# Editing a nanobody against a bacterial cupin domain

The surface that the binder covers is mostly loops, with a few helix and strand residues, and it mixes charged side chains with aromatic and aliphatic ones. It belongs to a bacterial Cupin 2 conserved barrel domain-containing protein, and the binder is a nanobody of 125 residues. All structures and binding changes here are computed, and none is confirmed by measurement.

Target sequence: MPKKSYKENLVDKPAYEVGSQQVIKGRQNPTMTFMSNDLVPGSNAYIEIGWIYEMPSPNPHIGIHTHDYPEIVLHIGTDPKNPEYLGGKIEFTVGDEKLVIEKTSALFIPKGVKHGPLTWKSVVKPHIQMVVMPGAGTIKESNPAGYLPSAKNKRKTKRSS

Starting nanobody: QVQLQESGGGLVQAGGSLRLSCAASGRTFGIPAIGWFRQAPGKEREFVATIVKYRDRTYYTDSVKGRFTISRDNAKNTVYLQMNSLKPDDTAVYYCAAKVRTRGSSLDENNYAYWGQGTQVTVSS

Here is the predicted structure of the unmutated complex.
Amino acid sequence: MPKKSYKENLVDKPAYEVGSQQVIKGRQNPTMTFMSNDLVPGSNAYIEIGWIYEMPSPNPHIGIHTHDYPEIVLHIGTDPKNPEYLGGKIEFTVGDEKLVIEKTSALFIPKGVKHGPLTWKSVVKPHIQMVVMPGAGTIKESNPAGYLPSAKNKRKTKRSS
Amino acid sequence: QVQLQESGGGLVQAGGSLRLSCAASGRTFGIPAIGWFRQAPGKEREFVATIVKYRDRTYYTDSVKGRFTISRDNAKNTVYLQMNSLKPDDTAVYYCAAKVRTRGSSLDENNYAYWGQGTQVTVSS
Repeated sequence: MPKKSYKENLVDKPAYEVGSQQVIKGRQNPTMTFMSNDLVPGSNAYIEIGWIYEMPSPNPHIGIHTHDYPEIVLHIGTDPKNPEYLGGKIEFTVGDEKLVIEKTSALFIPKGVKHGPLTWKSVVKPHIQMVVMPGAGTIKESNPAGYLPSAKNKRKTKRSS
Repeated sequence: QVQLQESGGGLVQAGGSLRLSCAASGRTFGIPAIGWFRQAPGKEREFVATIVKYRDRTYYTDSVKGRFTISRDNAKNTVYLQMNSLKPDDTAVYYCAAKVRTRGSSLDENNYAYWGQGTQVTVSS
């Protein structure tokens, strides 16, 4: 049996999100994926990071959507002397409620909750967006039929065009 | 845009071997995963194997572990599925597919955006 090594659990080179080849001016292109079950088996979370340098274009570039797993969206300011300062203003609709984000923050979106659009109203300083999706990408620990934990809800309840 | 063409299917006796090929063309740079799925008559399509670009990690459904090997030739933009010790239950149309987003599990067909036309594998008893 292979000897267990934790070196492979360290993701020190991101998987770059090159899929659509869509370029969003003012944002890091492509964004960086640092964790998923594909990258590290058993991690049971998806983590993606991207820098916002200037007002993004298109803006919004993320529309209204839903998915079968929860999501945590962090916006992180880059002034180490004022860590709560974001350097931007963002409007983000969750459910039917428009939220205003003006500080370093984390927002939890429960699975199945409609969210978007996400629109920058200003970018005064560069900041980081991080997305964490707990439970996304795992299949074996929670799905004896081989589905992802949320796959049936995604396929049955989220039929869209 | 990604176009996928499977080849290598056919009729084989139980216990035999086949190698399927999936030739990728178009915007293939950096594709996060290419996988194989199969659909037997009257059944839902199921995951078989996938190869993830990150460290060439491979994943297999339990029924094919030890018998099937997925591999990649980057120079030819081609992914292979070596199928050994074939059983009649392996009879199906085999599809290759490309997952172009890093988000979502490579085991879930819903995360694959581009699909080949399929190649028939028939294993006679």

Residues are numbered sequentially along each chain, without an antibody numbering scheme. Edits are always in the binder, whose recognition loops are CDR1, CDR2 and CDR3. Each design is built on the current lead, the best design so far, and compared with it.

## Design 1: Arg57Leu + Asn111Met

How does Arg57Leu + Asn111Met change affinity for the target? It is predicted to raise it.

In CDR2, Arg57 forms a salt bridge with target Glu8, hydrogen bonds to the backbone of Glu8 and Leu39, and touches Pro41. Leucine trades these for nonpolar contact with Leu39. In CDR3, Asn111 has no steady partner, whereas methionine lies against target Glu141 and Tyr147. The pose shifts, also bringing binder Arg103 against Tyr147. The new nonpolar contacts may outweigh the lost polar ones, though neither edit can be credited alone. Both carry forward in the new lead.

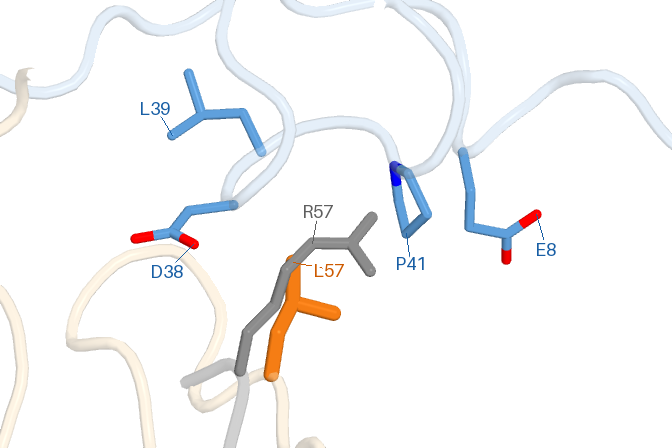
Arg57Leu beside target Glu8, Asp38, Leu39 and Pro41, with the old side chain gray, the new one orange and target residues blue. Here and below, any dashes link polar atoms that lie close in one sampled model; some don't hold up in repeat predictions, and the text doesn't count them.

## Design 2: Ser105Ala

Could you help me understand how Ser105Ala affects recognition of the target? Recognition is predicted to suffer greatly.

Both side chains at this CDR3 position touch target Gly137, so that contact does not explain the result. The pose moves, however: binder Ser106 loses its backbone hydrogen bond to target Asp38, and binder Tyr54 leaves Val11. The serine hydroxyl may help hold the loop's shape. The lead stays.

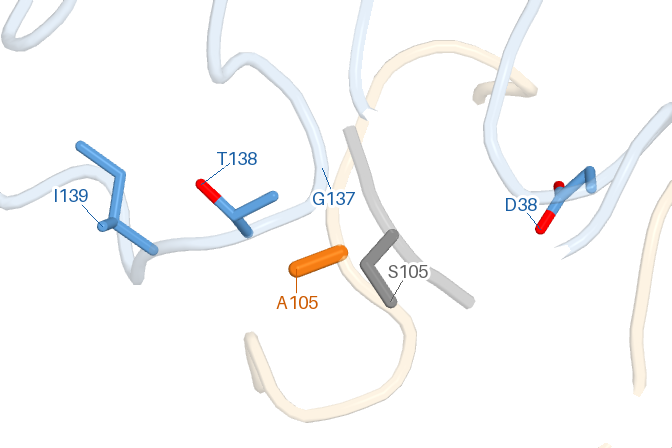
Ser105Ala with target Asp38, Gly137, Thr138 and Ile139.

## Design 3: Phe29Ile + Tyr54Val

Would Phe29Ile + Tyr54Val bind more weakly or more strongly than the current lead? Much more weakly, by prediction.

Phe29 in CDR1 rests on target Val18, and Tyr54 in CDR2 covers target Val11 and Leu39. The variant cannot be placed reliably on the target. Smaller, branched side chains may fall short of the nonpolar surfaces that the rings reach, but either edit could be responsible. Neither is kept.

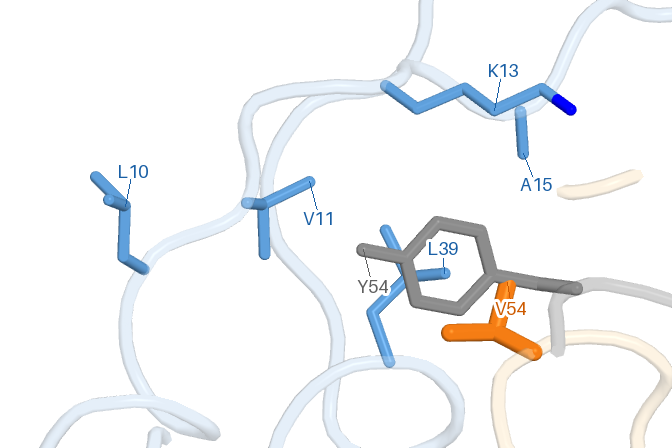
Tyr54Val with target Leu10, Val11, Lys13, Ala15 and Leu39.

## Design 4: Ser106His

What consequence does Ser106His have for binding? Predicted binding becomes far weaker.

Ser106 in CDR3 hydrogen bonds to target Asp38 through both backbone and side chain. With histidine, no dependable binding arrangement emerges. Histidine can donate a hydrogen bond too, but its ring is probably too bulky for this close approach. Serine stays.

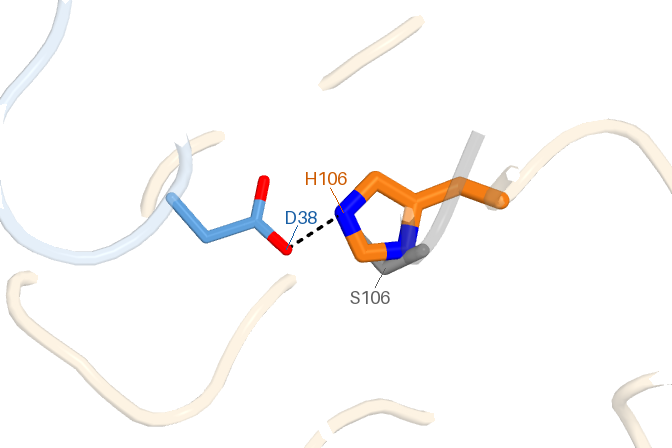
Ser106His beside target Asp38.

## Design 5: Ser106Ile

How does Ser106Ile change affinity? It is expected to lower it sharply.

Isoleucine removes the hydroxyl that bonds to target Asp38 and puts a branched hydrocarbon in its place. The complex is again uncertain. Together with histidine, this suggests that the position needs a small polar side chain. The edit is dropped.

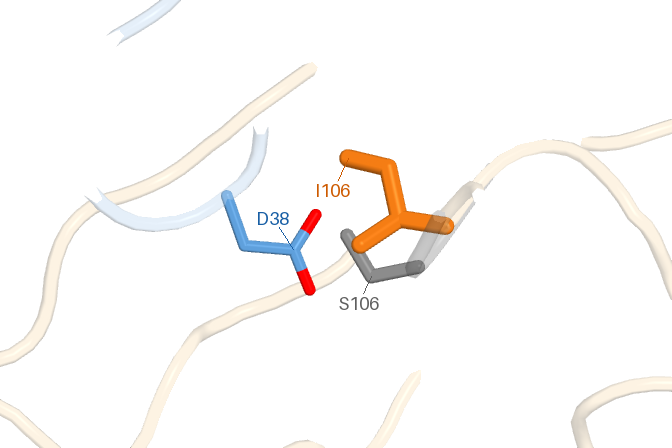
Ser106Ile beside target Asp38, with the variant laid onto the earlier design's pose.

## Design 6: Arg27Gly + Tyr59Leu + Arg103Lys + Ser105Asp

What does Arg27Gly + Tyr59Leu + Arg103Lys + Ser105Asp do to recognition? Modelled recognition suffers badly.

Arg27 in CDR1 has no steady partner, but the other positions do. Tyr59 in CDR2 bonds to the backbone of target Asp38 and lies against Asp38 and Pro41. Arg103 spreads over target Tyr46, Tyr69, Met133 and Tyr147, and Ser105 meets Gly137. The variant has no trustworthy placement. Losing the tyrosine hydroxyl, losing arginine's flat tip or adding a negative charge could each contribute. The lead is unchanged.

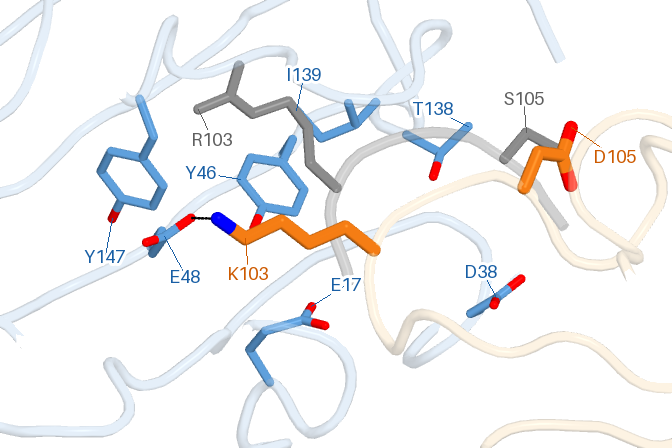
Arg103Lys and Ser105Asp with target Glu17, Asp38, Tyr46, Glu48, Thr138, Ile139 and Tyr147.

## Design 7: Leu57Met + Arg101Leu

Would Leu57Met + Arg101Leu bind more weakly or more strongly than the current lead? Probably neither, as the predictions are roughly equal.

Leu57 sits against target Leu39, while methionine only grazes Leu39 and Asp38. In CDR3, Arg101 has a salt bridge to target Glu17 and a hydrogen bond to the Tyr147 backbone. Leucine gives these up but touches Gly19, Tyr147 and Leu148, which may compensate. With no clear gain, neither edit is kept.

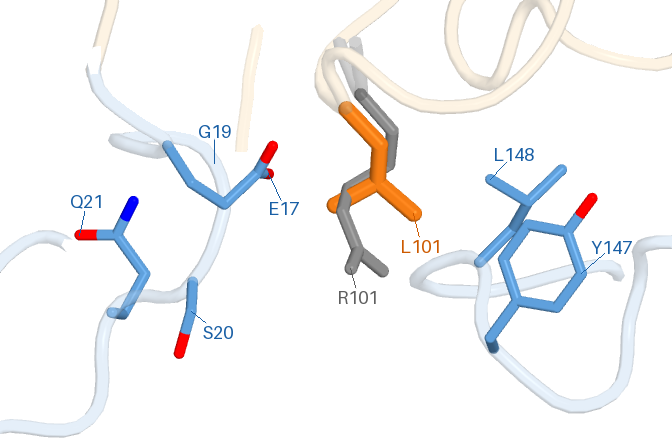
Arg101Leu with target Glu17, Gly19, Ser20, Gln21, Tyr147 and Leu148.

## Design 8: Glu109Lys

What consequence does Glu109Lys have for binding? Computed binding becomes weaker.

Glu109 in CDR3 forms a salt bridge with target Lys140. Lysine makes only slight contact there, and neighbouring binder Asn110 loses its hydrogen bond to the backbone of target Glu141. Replacing an attraction with like charges probably loosens this stretch of the loop. Glutamate stays.

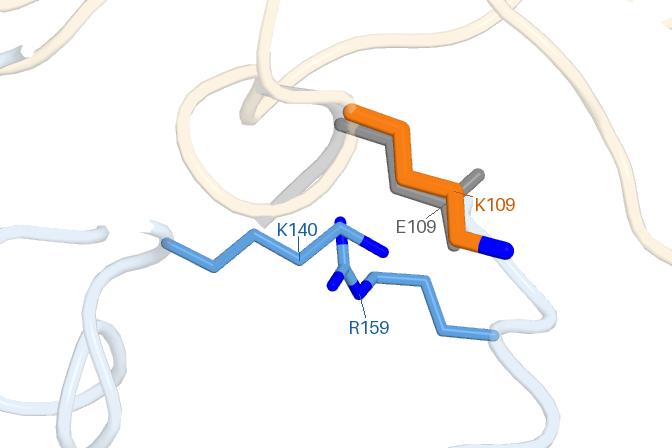
Glu109Lys with target Lys140 and Arg159.

## Design 9: Leu57Arg + Ser105Ala + Leu107Glu + Met111Asn

How does Leu57Arg + Ser105Ala + Leu107Glu + Met111Asn change affinity? The prediction is a steep fall.

This design undoes the edits that gave contact with target Leu39, Glu141 and Tyr147, and repeats the alanine beside Gly137. Leu107 in CDR3 has no steady partner to lose. No reliable complex is found. The earlier results for Ser105Ala and the 57/111 pair could account for this, so little is learned about Glu107. The lead stands.

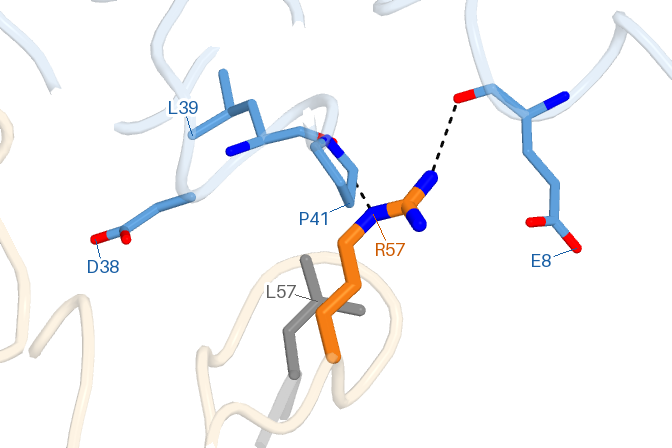
Leu57Arg with target Glu8, Asp38, Leu39 and Pro41.

## Design 10: Ser106Gln + Tyr112Trp

Could you explain the effect of Ser106Gln + Tyr112Trp on recognition? Recognition is expected to be much poorer.

Gln106 keeps a side-chain hydrogen bond to target Asp38, but the backbone bond is gone. In CDR3, Tyr112 brushes target Arg155, and tryptophan finds no steady partner. Elsewhere, binder Leu57 and Tyr59 lose their packing against Leu39 and Asp38 respectively. The longer glutamine may push the loop away, as would fit the other edits at 106, though tryptophan could share the blame. Both are dropped.

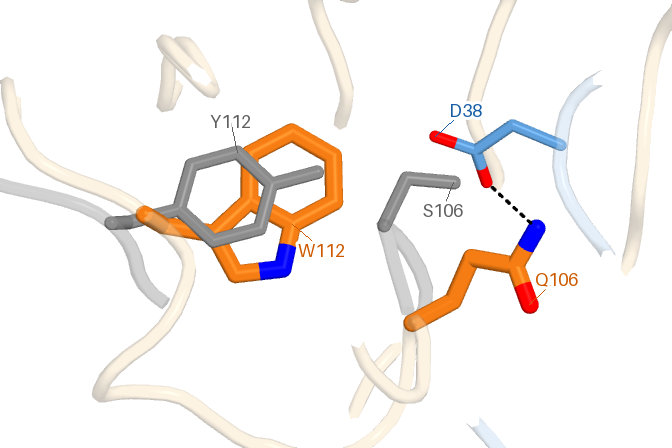
Ser106Gln and Tyr112Trp, with target Asp38.

## Design 11: Arg103Ile

Would Arg103Ile bind more weakly or more strongly than the current lead? Far more weakly, according to the prediction.

Isoleucine still touches target Tyr46, Met133 and Tyr147, but misses Tyr69. Its neighbours rearrange: binder Arg101 turns from target Glu17 toward Tyr46 and Glu48, and binder Thr102 loses its backbone bond to Glu17. Arginine's length and charge may keep this part of CDR3 in register, which nonpolar contact alone does not seem to do. Arginine stays.

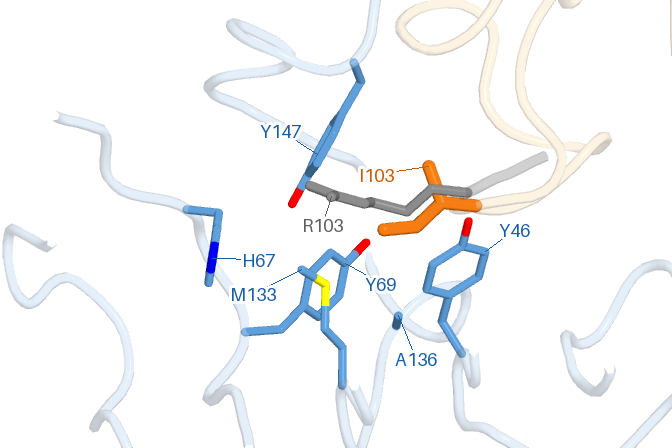
Arg103Ile with target Tyr46, His67, Tyr69, Met133, Ala136 and Tyr147.

## Design 12: Arg101Asp

What consequence does Arg101Asp have for binding? Binding is predicted to become much weaker.

Arg101 pairs with target Glu17 and lies along Tyr147, whereas the aspartate variant has no convincing pose. Leucine was tolerated here alongside Leu57Met, so the lost salt bridge is unlikely to be the whole cause. More plausibly, a short acid repels Glu17 and offers little nonpolar surface in return. The edit is not kept.

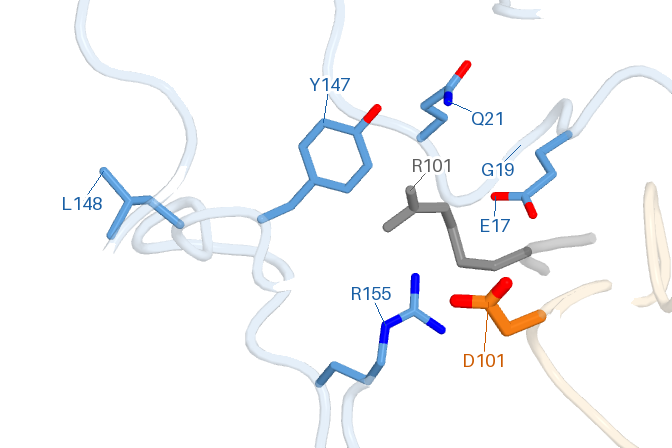
Arg101Asp with target Glu17, Gly19, Gln21, Tyr147, Leu148 and Arg155.

## Design 13: Pro32His

How does Pro32His change affinity? It raises the predicted affinity.

Pro32 in CDR1 has no steady contact and cannot donate a hydrogen bond. Histidine donates one to target Asp38, which binder Tyr59, Lys99 and Ser106 engage from the start. Binder Val100 loses contact with target Pro149, and Arg103 with Tyr147, but the new bond apparently outweighs that. This design becomes the current lead.

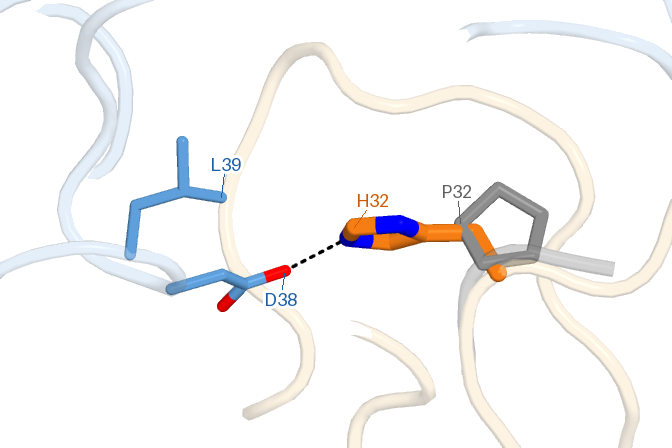
Pro32His with target Asp38 and Leu39.

## Design 14: Lys53Glu + Leu57Arg + Leu107Arg + Met111Asn

What effect does Lys53Glu + Leu57Arg + Leu107Arg + Met111Asn have on recognition? Recognition suffers in the model.

Positions 53, in CDR2, and 107 have no steady partners before or after. Arg57 regains its salt bridge to target Glu8, but Asn111 only skims Glu141, where methionine lies against Glu141 and Pro144. Binder Glu109 and Asn110 also lose their bonds to target Lys140 and Glu141. Methionine may brace this stretch of CDR3, although no design isolates it. The lead holds.

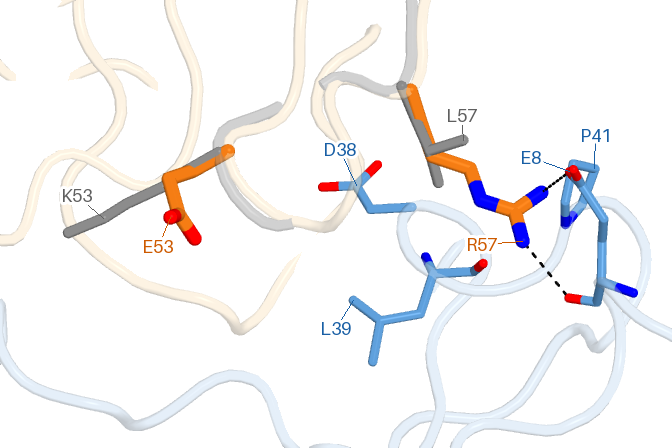
Leu57Arg and Lys53Glu with target Glu8, Asp38, Leu39 and Pro41.

## Design 15: Arg101Pro + Arg103Lys + Gly104Tyr + Asp108Phe

Would Arg101Pro + Arg103Lys + Gly104Tyr + Asp108Phe bind more weakly or more strongly than the current lead? Much more weakly, the model suggests.

All these edits fall in CDR3. In the lead, Arg101 pairs with target Glu17, Arg103 meets Tyr46 and Met133, Gly104 passes near Asp38 and Gly137, and Asp108 engages Lys140 and Glu141. The variant's placement is unresolved. Proline restricts the backbone and the new rings demand room, so the loop may lose its shape. None carries forward.

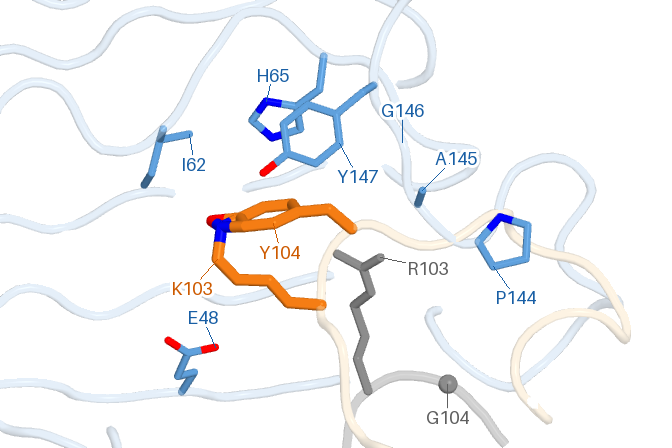
Arg103Lys and Gly104Tyr, laid onto the earlier design's pose, with target Glu48, Ile62, His65, Pro144, Ala145, Gly146 and Tyr147.

## Design 16: Tyr54Phe + Arg55Lys + Tyr59Lys + Gly104Leu

What consequence does Tyr54Phe + Arg55Lys + Tyr59Lys + Gly104Leu have for binding? Expected binding becomes far weaker.

The edits at 54 and 55 in CDR2 are conservative, keeping a ring where the lead meets target Val11 and Leu39, and a positive charge where it pairs with Glu8. Lys59, however, removes the ring beside Asp38 and Pro41, and Leu104 adds bulk where glycine has none. These are the likelier causes, but no credible complex is available to check. The lead remains.

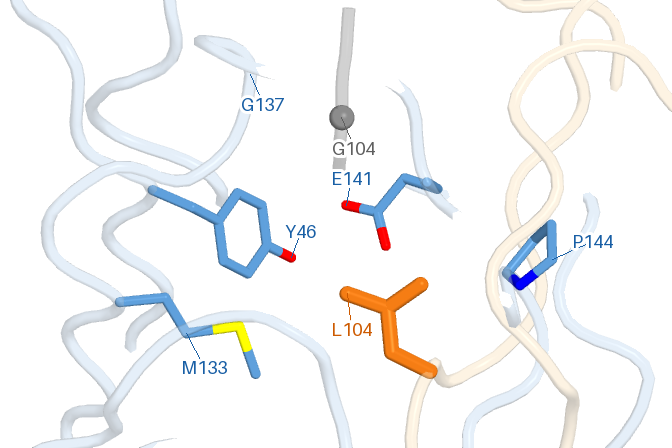
Gly104Leu, laid onto the earlier design's pose, with target Tyr46, Met133, Gly137, Glu141 and Pro144.

## Design 17: Gly30Ser + Leu107Lys + Tyr112His + Ala113Gln

How does Gly30Ser + Leu107Lys + Tyr112His + Ala113Gln change affinity? It is computed to raise it.

Ser30 in CDR1, like glycine, only brushes target Val18 and Gly19. Positions 107 and 112 have no steady partners either way. Gln113 in CDR3 reaches target Leu148, which alanine does not, and binder Arg101 and Arg103 regain contacts with Tyr147. A better fit against this target helix may explain the gain, though no single edit can claim it. All four carry forward in the new lead.

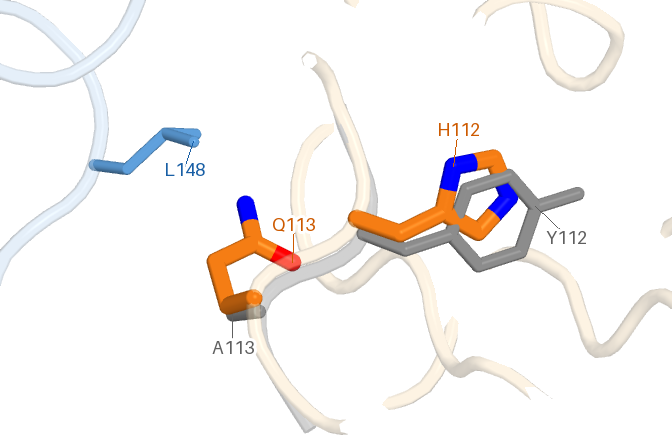
Ala113Gln and Tyr112His, with target Leu148.

## Design 18: Tyr59Asp + Thr102Met + Arg103Tyr + Ser105Phe

Could you help me understand what Tyr59Asp + Thr102Met + Arg103Tyr + Ser105Phe does to recognition? Predicted recognition suffers severely.

Asp59 loses tyrosine's hold on target Asp38 and Pro41. In CDR3, Met102 keeps the backbone bond to target Glu17, but lacks threonine's side-chain bonds to Glu17, Thr33 and Tyr46. Tyr103 exchanges contact with Tyr147 for a bond to Glu141, while Phe105 still touches Gly137. The pose shifts, and binder Tyr54 and Leu57 leave Val11 and Leu39 respectively. These losses probably add up, and the edits are dropped.

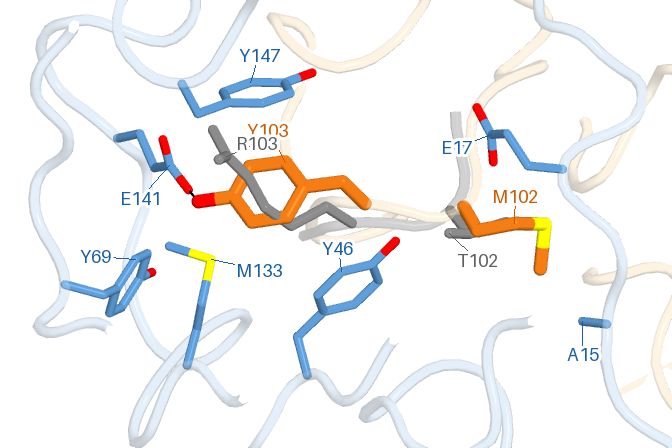
Arg103Tyr and Thr102Met with target Ala15, Glu17, Tyr46, Tyr69, Met133, Glu141 and Tyr147.

## The resulting nanobody

Design 17 is the best overall, carrying Gly30Ser + Pro32His + Arg57Leu + Leu107Lys + Asn111Met + Tyr112His + Ala113Gln. It is predicted to bind far better than the starting nanobody, and its interface is modelled with confidence.

Final nanobody: QVQLQESGGGLVQAGGSLRLSCAASGRTFSIHAIGWFRQAPGKEREFVATIVKYRDLTYYTDSVKGRFTISRDNAKNTVYLQMNSLKPDDTAVYYCAAKVRTRGSSKDENMHQYWGQGTQVTVSS

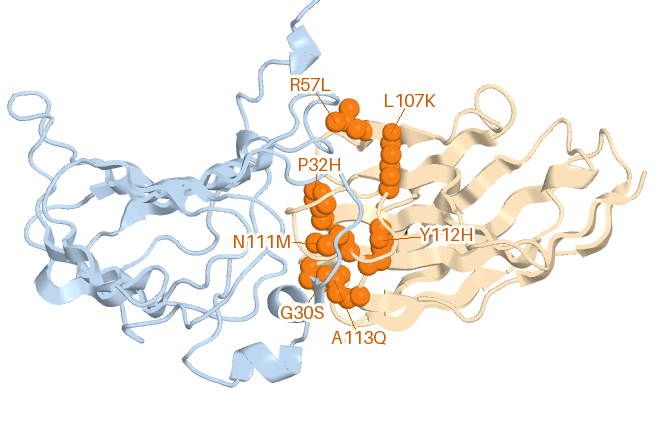
The whole final complex, with the target pale blue, the binder pale orange and side chains that differ from the start as orange spheres.

## What this target wants from a binder

The predictions favor surrounding target Asp38 with hydrogen-bond donors and positive charge: binder His32, Tyr59, Lys99 and a small serine at 106. Beside it, target Val11 and Leu39 suit the ring of Tyr54 and a nonpolar Leu57, while Arg55 pairs with Glu8.

Along CDR3, they favor arginine or possibly leucine at 101, the hydroxyl of Thr102 among target Glu17, Thr33 and Tyr46, and a long Arg103 against Tyr46, Met133 and Tyr147. Target Lys140 suits an acid at 109. Met111 and Gln113 extend contact over Glu141, Tyr147 and Leu148, although both arrive with other edits.

The predictions argue against larger residues at 106, alanine at 105, isoleucine at 103, aspartate at 101 and lysine at 109. Replacing Tyr59 or Gly104 also looks risky, on evidence from combined edits only. The favored route keeps the central CDR3 contacts intact and adds new ones from positions that lack a partner.